# Side-chain replacements in an antibody against a DUF3299 protein

A phenylalanine on a short stretch of helix, with a cysteine beside it, marks the antibody site on the DUF3299 domain-containing protein of Phaeodactylibacter xiamenensis. Strands and loops rich in aromatic and aliphatic residues make up the rest of the site.

Target sequence: MLNRYCFTLLICLTAFLANAQETIDWKLLSKVKFRTDYIEDLGAYYMKPKFSKEVEAYQGKEVILSGYFIPFNEQKMFFILSRYPLSSCYFCGAAGPESVVELQLKPEAVRRFRMDEQLTFKGKLTLNVNDIDHCNYILKNAEPYEP

Starting antibody Fv: VH: EVQLVQSGPELKKPGASVKVSCKASGYTFTIYNINWVRQAPGQGLEWMGWIITLTGKPTYADDFKGRFVFSLDTSVSTAYLQISSLKAEDTAVYYCERAGWNSNWGQGTLVTVSS VL: DIQVTQSPSSLSASVGDRVTITCITSTDTEFKPNWYQQKPGKVPKLLISGADVLLPGVPSRFSGSGSGTDFTLTISSLQPEDVATYYCLQKGLDGSTFGQGTKVEIK

Structure prediction before any mutation:
């Protein structure tokens, strides 16, 4: 009797945990390697990411990430969540490309955030291997998150 | 194609000023910082500092605080290095470089300071 | 504040030799250094980003390695076109520092 109810409770508990949002960190996102690859159509080389299996397991999942907000172009909606402040980030040449996430905000989540404000966002993690016009990490349908 | 095109060589007397330009093309100018690098004749590379193109905020290495001023004109995607009260030891090639893991260098600007 | 020391300051080697250049920094800044090549009379060229990522068009005989404060540029088989001065650039929160350079020549 008790073992039957304990087994049913464990199944329900694992179903709840399977639907939970997962908090990730920059240590996870640093598990990527880069190799230069030739793109014949462009006649140029591209630094292509090779994501680890640990990172690939999060493709398409709802995740939570904290970092520094950088609004590069508000009109074109080009927003970055960075491991480091603007002065030390990827775009200043200090950190690598794994240290930035492109934020694609939900329309209703768009508002003015301050540059270098430390914020937490949730959204769908997308791993971008081939599109040179976007960051390697993208957070789609992103919105601010407060625990 | 990313390009950084610098202004031509300058011959100056001690005490004068010079302004070197660095015009960027082929990318969005305000995303990447611009580094300035000096190389005196027969010497190594010296990092002078950078300017954050998004905000216009400069940072200078210790040896370049004072007479050296970085500035921008974002309407024409151009960074500037101004050197005042020129000294003979300022004779060098001055490079601009777009920061990042992919980098592009300007061709360099020779500034000669001679009596 | 960051001091960067390259070793050796110069070297002379034969075609086909393995060449190793080291870059030692005074502080572990957590940022990985870049390596630059400057051929005589030319502008500097970025060879390696982030200690170990080869830039486009860089021959595979070039490689970078290291961690913490100790980094290495290796040329597995020196070629005549590799005659140049090589620089490491260490990055930090408040700025960057070039090493003094390593001049590589053919015997």
């Amino acid at each position: 009797m008790l073992n039957r109810y304990c087994f049913t409770l464990l199944i329900c508990l694992t179903a709840f945990l399977a639907n939970a949002q997962e908090t990730i960190d920059w240590k996870l996102l640093s598990k990527v390697k880069f190799r230069t690859d030739y793109i014949e159509d462009l006649g140029a080389y591209y630094m292509k990411p090779k994501f680890s299996k640990e990172v690939e397991a999060y493709q398409g999942k709802e995740v939570i990430l904290s970092g520094y907000f950088i609004p590069f172009n508000e009109q074109k909606m080009f927003f970055i969540l960075s491991r480091y402040p603007l002065s030390s980030c990827y775009f200043c040449g200090a950190a690598g490309p794994e240290s930035v996430v492109e934020l694609q905000l939900k329309p209703e989540a768009v508002r003015r955030f301050r540059m270098d404000e430390q914020l937490t966002f949730k959204g769908k993690l997308t791993l971008n291997v081939n599109d040179i016009d976007h960051c390697n990490y993208i957070l789609k349908n992103a919105e601010p998150y407060e625990p | 194609e990313v390009q950084l095109v610098q202004s031509g060589p300058e011959l100056k007397k001690p005490g004068a000023s010079v302004k070197v330009s660095c015009k960027a093309s082929g990318y969005t100018f305000t995303i990447y910082n611009i580094n300035w690098v000096r190389q005196a004749p027969g010497q190594g590379l010296e990092w002078m500092g950078w300017i954050i193109t998004l905000t216009g905020k400069p940072t200078y290495a210790d040896d370049f605080k004072g007479r050296f001023v970085f500035s921008l004109d974002t309407s024409v995607s151009t960074a500037y290095l101004q050197i005042s009260s020129l000294k003979a030891e300022d004779t060098a090639v001055y490079y601009c470089e777009r920061a990042g893991w992919n980098s592009n260098w300007g061709q360099g600007t020779l500034v000669t300071v001679s009596s | 504040d960051i001091q960067v020391t390259q070793s050796p300051s110069s070297l002379s080697a034969s075609v086909g030799d393995r060449v190793t250049i080291t870059c030692i920094t005074s502080t572990d800044t957590e940022f990985k250094p870049n390596w630059y090549q400057q051929k005589p009379g030319k502008v500097p060229k970025l060879l390696i980003s982030g200690a170990d990522v080869l830039l486009p068009g860089v021959p595979s005989r070039f490689s970078g390695s290291g961690s913490g404060t100790d980094f290495t540029l290796t040329i597995s088989s020196l070629q005549p076109e590799d005659v140049a001065t090589y620089y490491c650039l260490q990055k930090g929160l408040d700025g960057s520092t070039f090493g003094q350079g390593t001049k590589v020549e053919i015997k």

Every structure here is modelled, and every verdict on binding is a prediction drawn from that model, not a measurement. The prefixes H: and L: mark the antibody's heavy and light chains, each numbered sequentially, and unprefixed positions belong to the target. Each round modifies the reference, the best design so far, and only an improvement is carried forward.

## Round 1: H:Leu54 to Ala

Changing H:Leu54 to Ala in CDR-H2 is predicted to diminish binding. Leucine rests against Phe72, Leu86 and Met115, whereas alanine loses Phe72 and only grazes the others. A methyl group is probably too small to cover this hydrophobic patch.

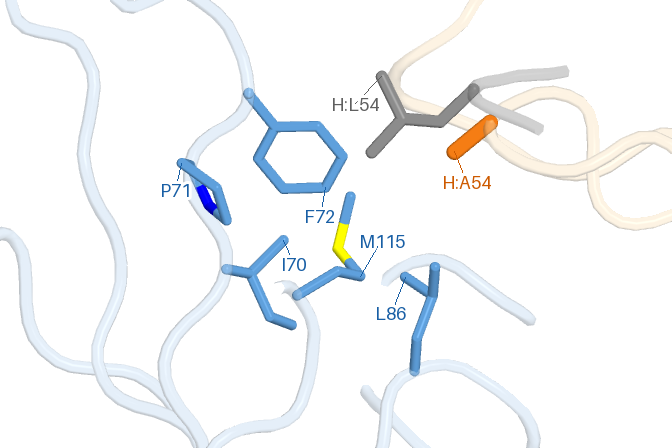
H:Leu54 to Ala, with the old side chain gray, the new one orange and target residues including Phe72, Leu86 and Met115 blue. Only one of the repeated predictions is pictured each time, with dashes for its possible hydrogen bonds; some don't hold up in repeat predictions, and the text doesn't count them.

## Round 2: H:Leu54 to Glu and L:Val53 to Leu

With H:Leu54 to Glu and L:Val53 to Leu, the modelled interface deteriorates. Glutamate keeps Leu86 and Met115 but loses Phe72, and neighbouring H:Thr55 leaves Met115. In CDR-L2, the new leucine adds Arg35 to valine's partners, Phe34 and Met47. Placing a charge against nonpolar residues is a plausible cost, although neither replacement is tested alone.

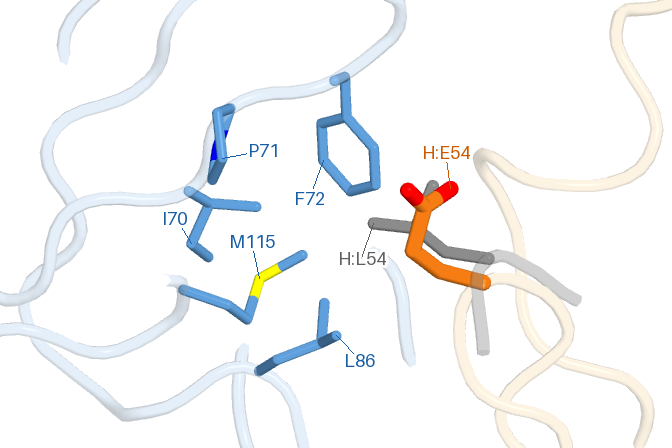
H:Leu54 to Glu beside Phe72, Leu86 and Met115.

## Round 3: H:Leu54 to Met and L:Phe31 to Tyr

A design combining H:Leu54 to Met with L:Phe31 to Tyr is predicted to bind more weakly. Methionine retains leucine's partners and adds Pro71. In CDR-L1, tyrosine stays against Tyr84, Ala94 and Ala95 and forms hydrogen bonds to Ser88. Further contacts appear elsewhere, so the contacts do not explain the decline.

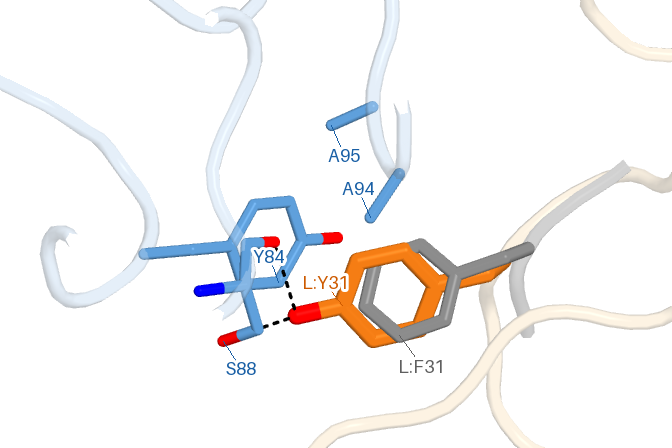
L:Phe31 to Tyr among Tyr84, Ser88, Ala94 and Ala95.

## Round 4: H:Thr30 to Phe

Predicted binding is reduced by H:Thr30 to Phe in CDR-H1. Threonine only brushes Phe72, while the new ring lies against it. Aromatic pairing is often favorable, so the cause is unclear.

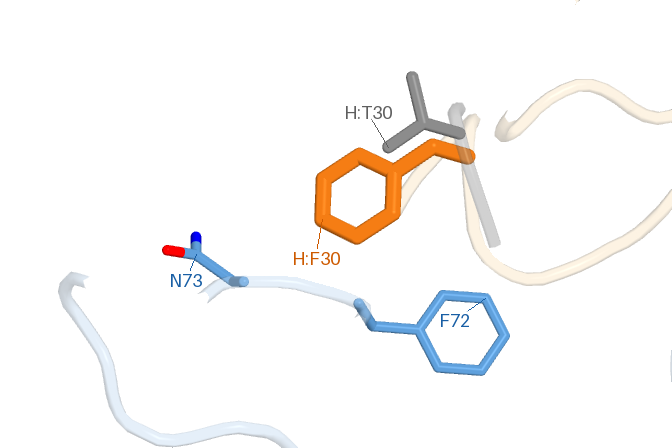
H:Thr30 to Phe near Phe72 and Asn73.

## Round 5: L:Leu54 to Tyr and L:Leu55 to Ser

Together, L:Leu54 to Tyr and L:Leu55 to Ser in CDR-L2 are predicted to diminish binding. The hydrogen bond from L:54 to Thr36 uses the antibody's backbone and survives. Serine gives up leucine's faint contacts with Thr36 and Met47, too small a difference to explain the result convincingly.

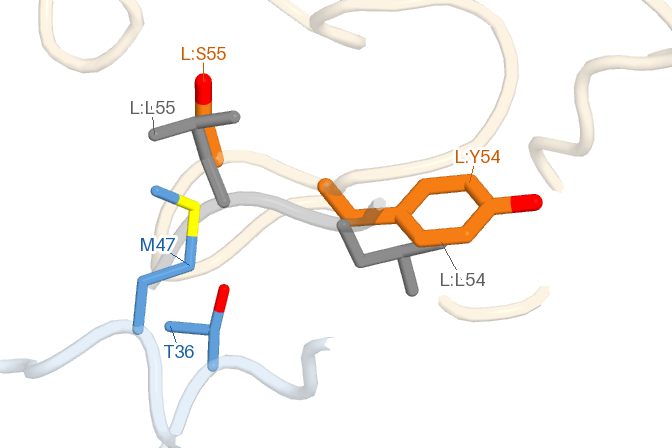
L:Leu54 to Tyr and L:Leu55 to Ser beside Thr36 and Met47.

## Round 6: H:Ala99 to Asp and L:Lys91 to Arg

The modelled interface deteriorates with H:Ala99 to Asp in CDR-H3 and L:Lys91 to Arg in CDR-L3. Alanine sits against Cys92, but aspartate only skims Phe91, Cys92 and Gly93. Arginine reproduces lysine's contacts, including the hydrogen bond to the Gly93 backbone. A carboxylate is costly to strip of water, making aspartate the likelier, though unproven, cause.

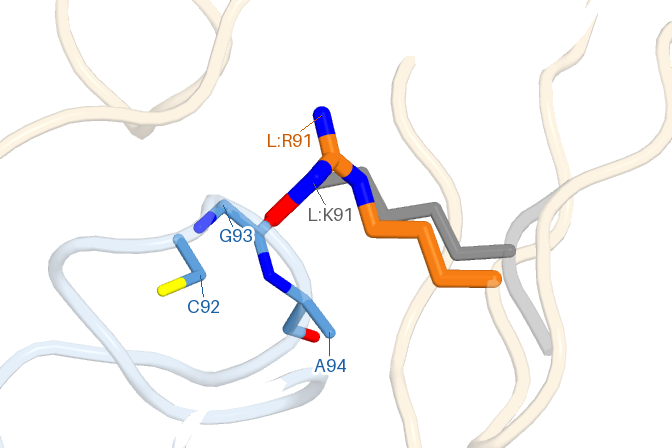
L:Lys91 to Arg next to Cys92, Gly93 and Ala94.

## Round 7: H:Leu54 to Ile

H:Leu54 to Ile leaves predicted binding essentially unchanged. Isoleucine holds Phe72 and Met115 but loses Leu86, and H:Thr55 parts from Met115. A branched hydrocarbon of the same size apparently serves about as well.

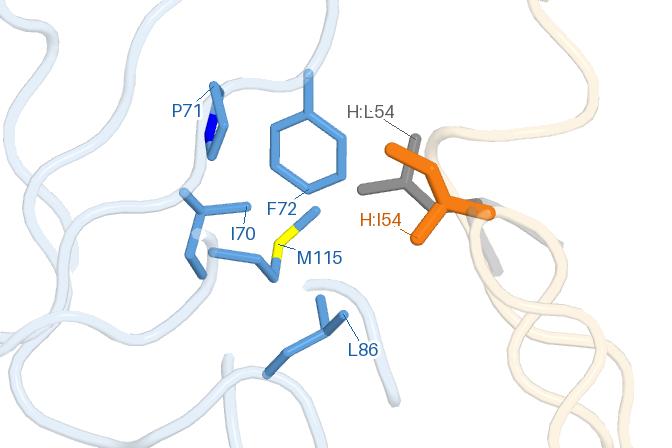
H:Leu54 to Ile with Phe72, Leu86 and Met115.

## Round 8: L:Pro56 to Asn and L:Lys91 to Asn

After L:Pro56 to Asn and L:Lys91 to Asn, the modelled interface is about as good as before. In CDR-L2, L:Asn56 keeps Tyr45 and loses Thr36. L:Asn91 no longer leans on Gly93 but still bonds to its backbone and meets Ala94, suggesting that a neutral donor can stand in for lysine. The starting design remains the reference.

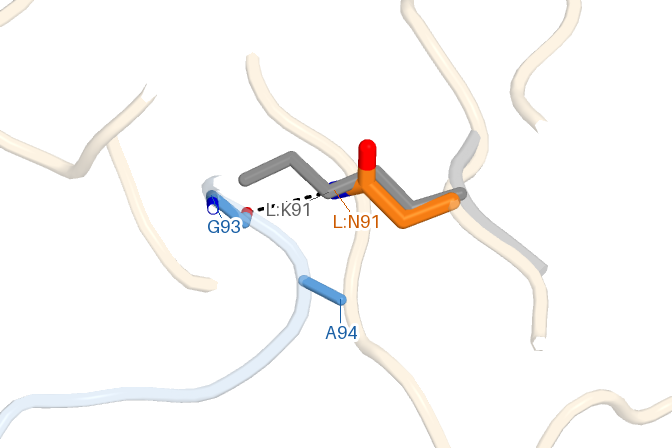
L:Lys91 to Asn beside Gly93 and Ala94.

## Round 9: L:Leu55 to Gly

Changing L:Leu55 to Gly is predicted to boost binding, and this design becomes the reference. Leucine grazes Thr36 and Met47, glycine grazes only Thr36, and L:Pro56 loses its own contact with Thr36. These losses do not explain the gain. Glycine may allow CDR-L2 a backbone shape that is less accessible to leucine or serine.

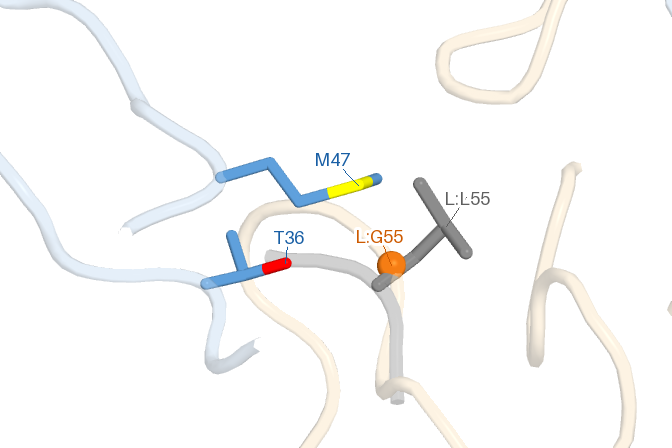
L:Leu55 to Gly near Thr36 and Met47.

## Round 10: H:Gly100 to Leu and L:Pro56 to Leu

Adding H:Gly100 to Leu and L:Pro56 to Leu to the new reference reduces predicted binding. In CDR-H3, glycine lightly touches Tyr90, Cys92 and Gly93, while leucine settles against Tyr90 alone. L:56 keeps Tyr45. Extra bulk may strain CDR-H3, or losing proline may loosen CDR-L2, but the effects cannot be separated.

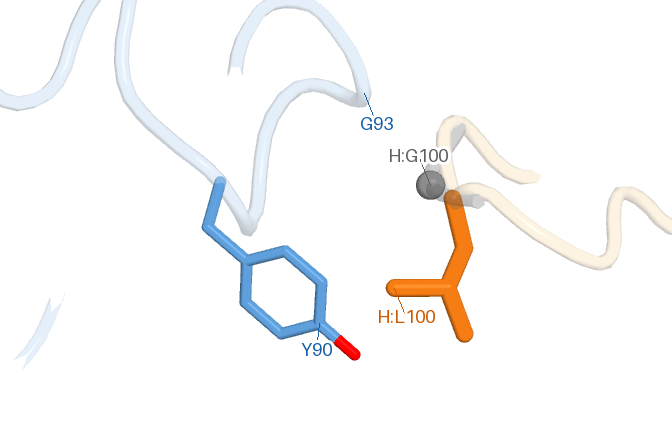
H:Gly100 to Leu beside Tyr90 and Gly93.

## Round 11: H:Trp101 to Phe and L:Leu93 to Phe

With H:Trp101 to Phe and L:Leu93 to Phe, the antibody is predicted to bind more tightly. The CDR-H3 tryptophan lies against Met47, Tyr90, Gly96 and Pro97 and donates a hydrogen bond to the Ala95 backbone. Phenylalanine keeps only Met47 of these and takes up the strand residues Thr36, Tyr45 and Tyr46.

In CDR-L3, leucine scarcely reaches Ser88, whereas the new ring engages both Ser88 and Tyr84. Each ring plausibly suits its tyrosine neighbours, but neither can be credited alone. Both join L:Gly55 in the reference.

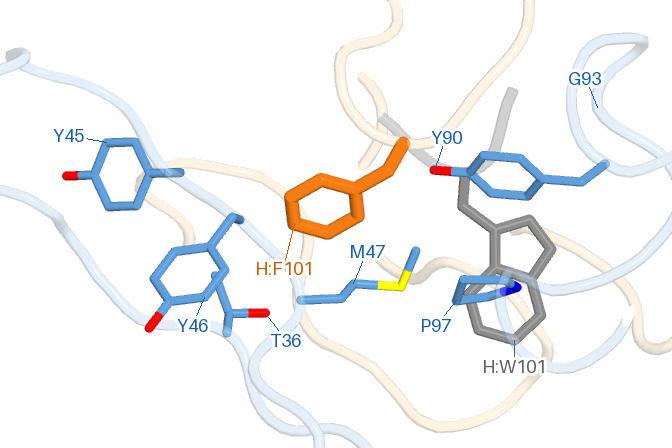
H:Trp101 to Phe among Thr36, Tyr45, Tyr46, Met47, Tyr90 and Pro97.

## Round 12: H:Phe101 to His

The replacement H:Phe101 to His reduces predicted binding. Histidine retains Met47 and forms a hydrogen bond to Thr36, but loses Tyr45 and Tyr46. The new polar bond apparently does not repay the lost aromatic packing.

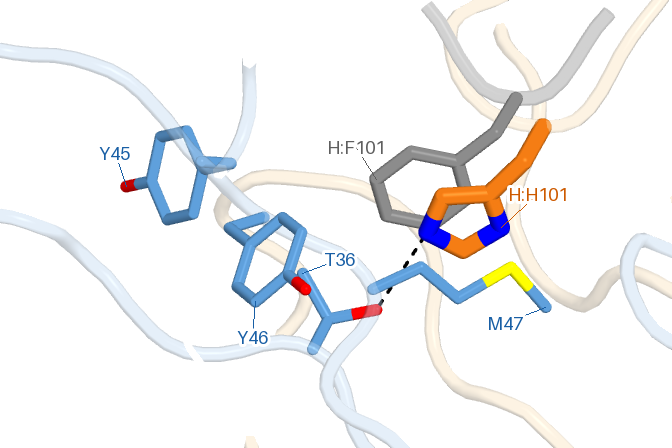
H:Phe101 to His with Thr36, Tyr45, Tyr46 and Met47.

## Round 13: H:Thr55 to Val and H:Phe101 to Leu

When H:Thr55 to Val accompanies H:Phe101 to Leu, the modelled interface deteriorates sharply. Valine trades Met115 for Leu86. Leucine keeps Met47 but loses Thr36, Tyr45 and Tyr46, while L:Gly57 gains a backbone hydrogen bond to Tyr45. Hydrophobicity alone may be insufficient at H:101, although valine may share the blame.

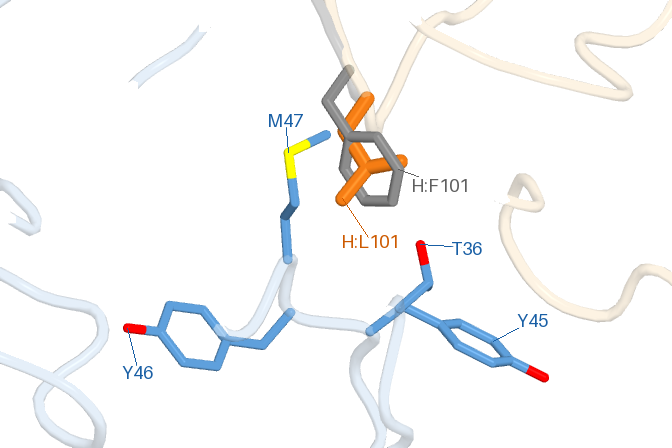
H:Phe101 to Leu beside Thr36, Tyr45, Tyr46 and Met47.

## Round 14: H:Leu54 to Gly and L:Pro56 to Glu

Pairing H:Leu54 to Gly with L:Pro56 to Glu is predicted to diminish binding greatly. Glycine makes no lasting contact with Phe72, Leu86 or Met115, while glutamate still meets Tyr45. H:Phe101 also shifts from Thr36, Tyr45 and Tyr46 to Tyr90, Gly96 and Pro97. Round 1 suggests that uncovering the hydrophobic patch accounts for part of the loss.

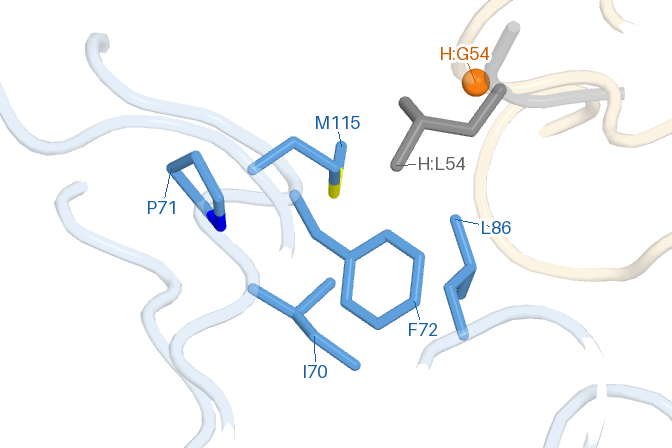
H:Leu54 to Gly with Phe72, Leu86 and Met115.

## Round 15: H:Asn102 to Leu and L:Phe31 to Tyr

The design carrying H:Asn102 to Leu and L:Phe31 to Tyr is predicted to bind far more weakly. In CDR-H3, leucine exchanges asparagine's glancing contact with Tyr45 for packing against Met47. Tyrosine keeps phenylalanine's partners and bonds to the Ser88 backbone. H:Phe101 shifts as in round 14, perhaps displaced by its new neighbour, though either replacement could cause the decline.

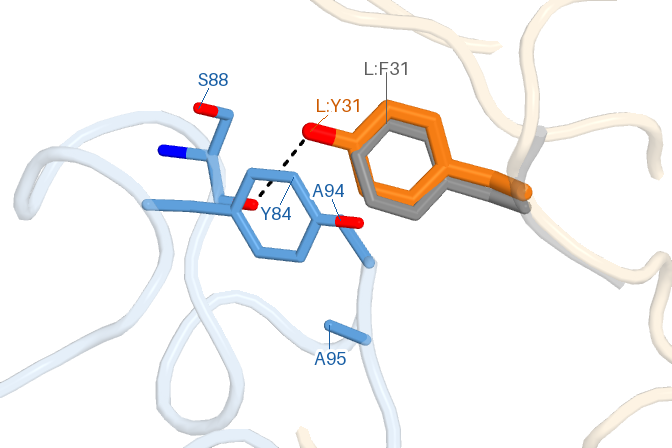
L:Phe31 to Tyr beside Tyr84, Ser88, Ala94 and Ala95.

## L:Leu55 to Gly, H:Trp101 to Phe and L:Leu93 to Phe together

The best design overall is the reference from round 11, which carries these three replacements. Its interface is modelled with confidence, and its predicted binding is greatly improved over the start.

Final sequence: VH: EVQLVQSGPELKKPGASVKVSCKASGYTFTIYNINWVRQAPGQGLEWMGWIITLTGKPTYADDFKGRFVFSLDTSVSTAYLQISSLKAEDTAVYYCERAGFNSNWGQGTLVTVSS VL: DIQVTQSPSSLSASVGDRVTITCITSTDTEFKPNWYQQKPGKVPKLLISGADVLGPGVPSRFSGSGSGTDFTLTISSLQPEDVATYYCLQKGFDGSTFGQGTKVEIK

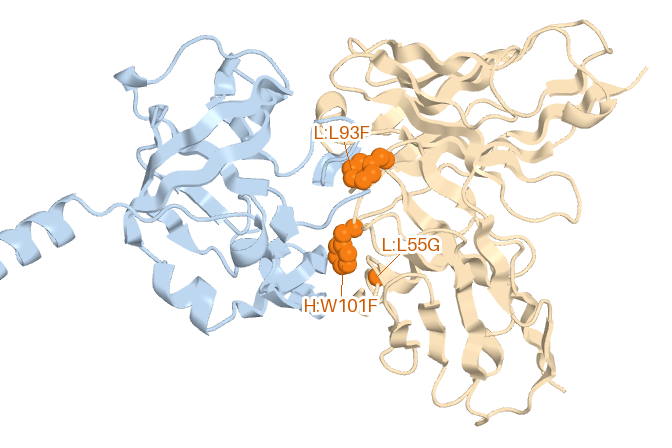
The final complex, with the target pale blue, the antibody pale orange and the side chains that differ from the start as orange spheres.

## What this target asks of a binder

In the final model, H:Ile31, H:Tyr32, H:Asn33 and H:Ala99 hold the helix at Phe91 and Cys92. Around this core, the predictions favor a branched hydrophobic residue, leucine or isoleucine, at H:54 against Phe72 and Met115. They also favor glycine at L:55 and a pair of phenylalanines, tested together: H:101 against Tyr45, Tyr46 and Met47, and L:93 against Tyr84. At L:91, a hydrogen-bond donor for the Gly93 backbone appears sufficient.

The predictions disfavor a very small residue at H:54, histidine at H:101 and phenylalanine at H:30. With less certainty, because the evidence comes from paired replacements, they discourage acidic residues at H:54 and H:99, methionine at H:54, leucine at H:100 through H:102, and tyrosine at L:31. Added contacts and hydrogen bonds often accompany weaker predicted binding here, so the models favor matching each side chain's shape and polarity to its patch over simply touching more of the target.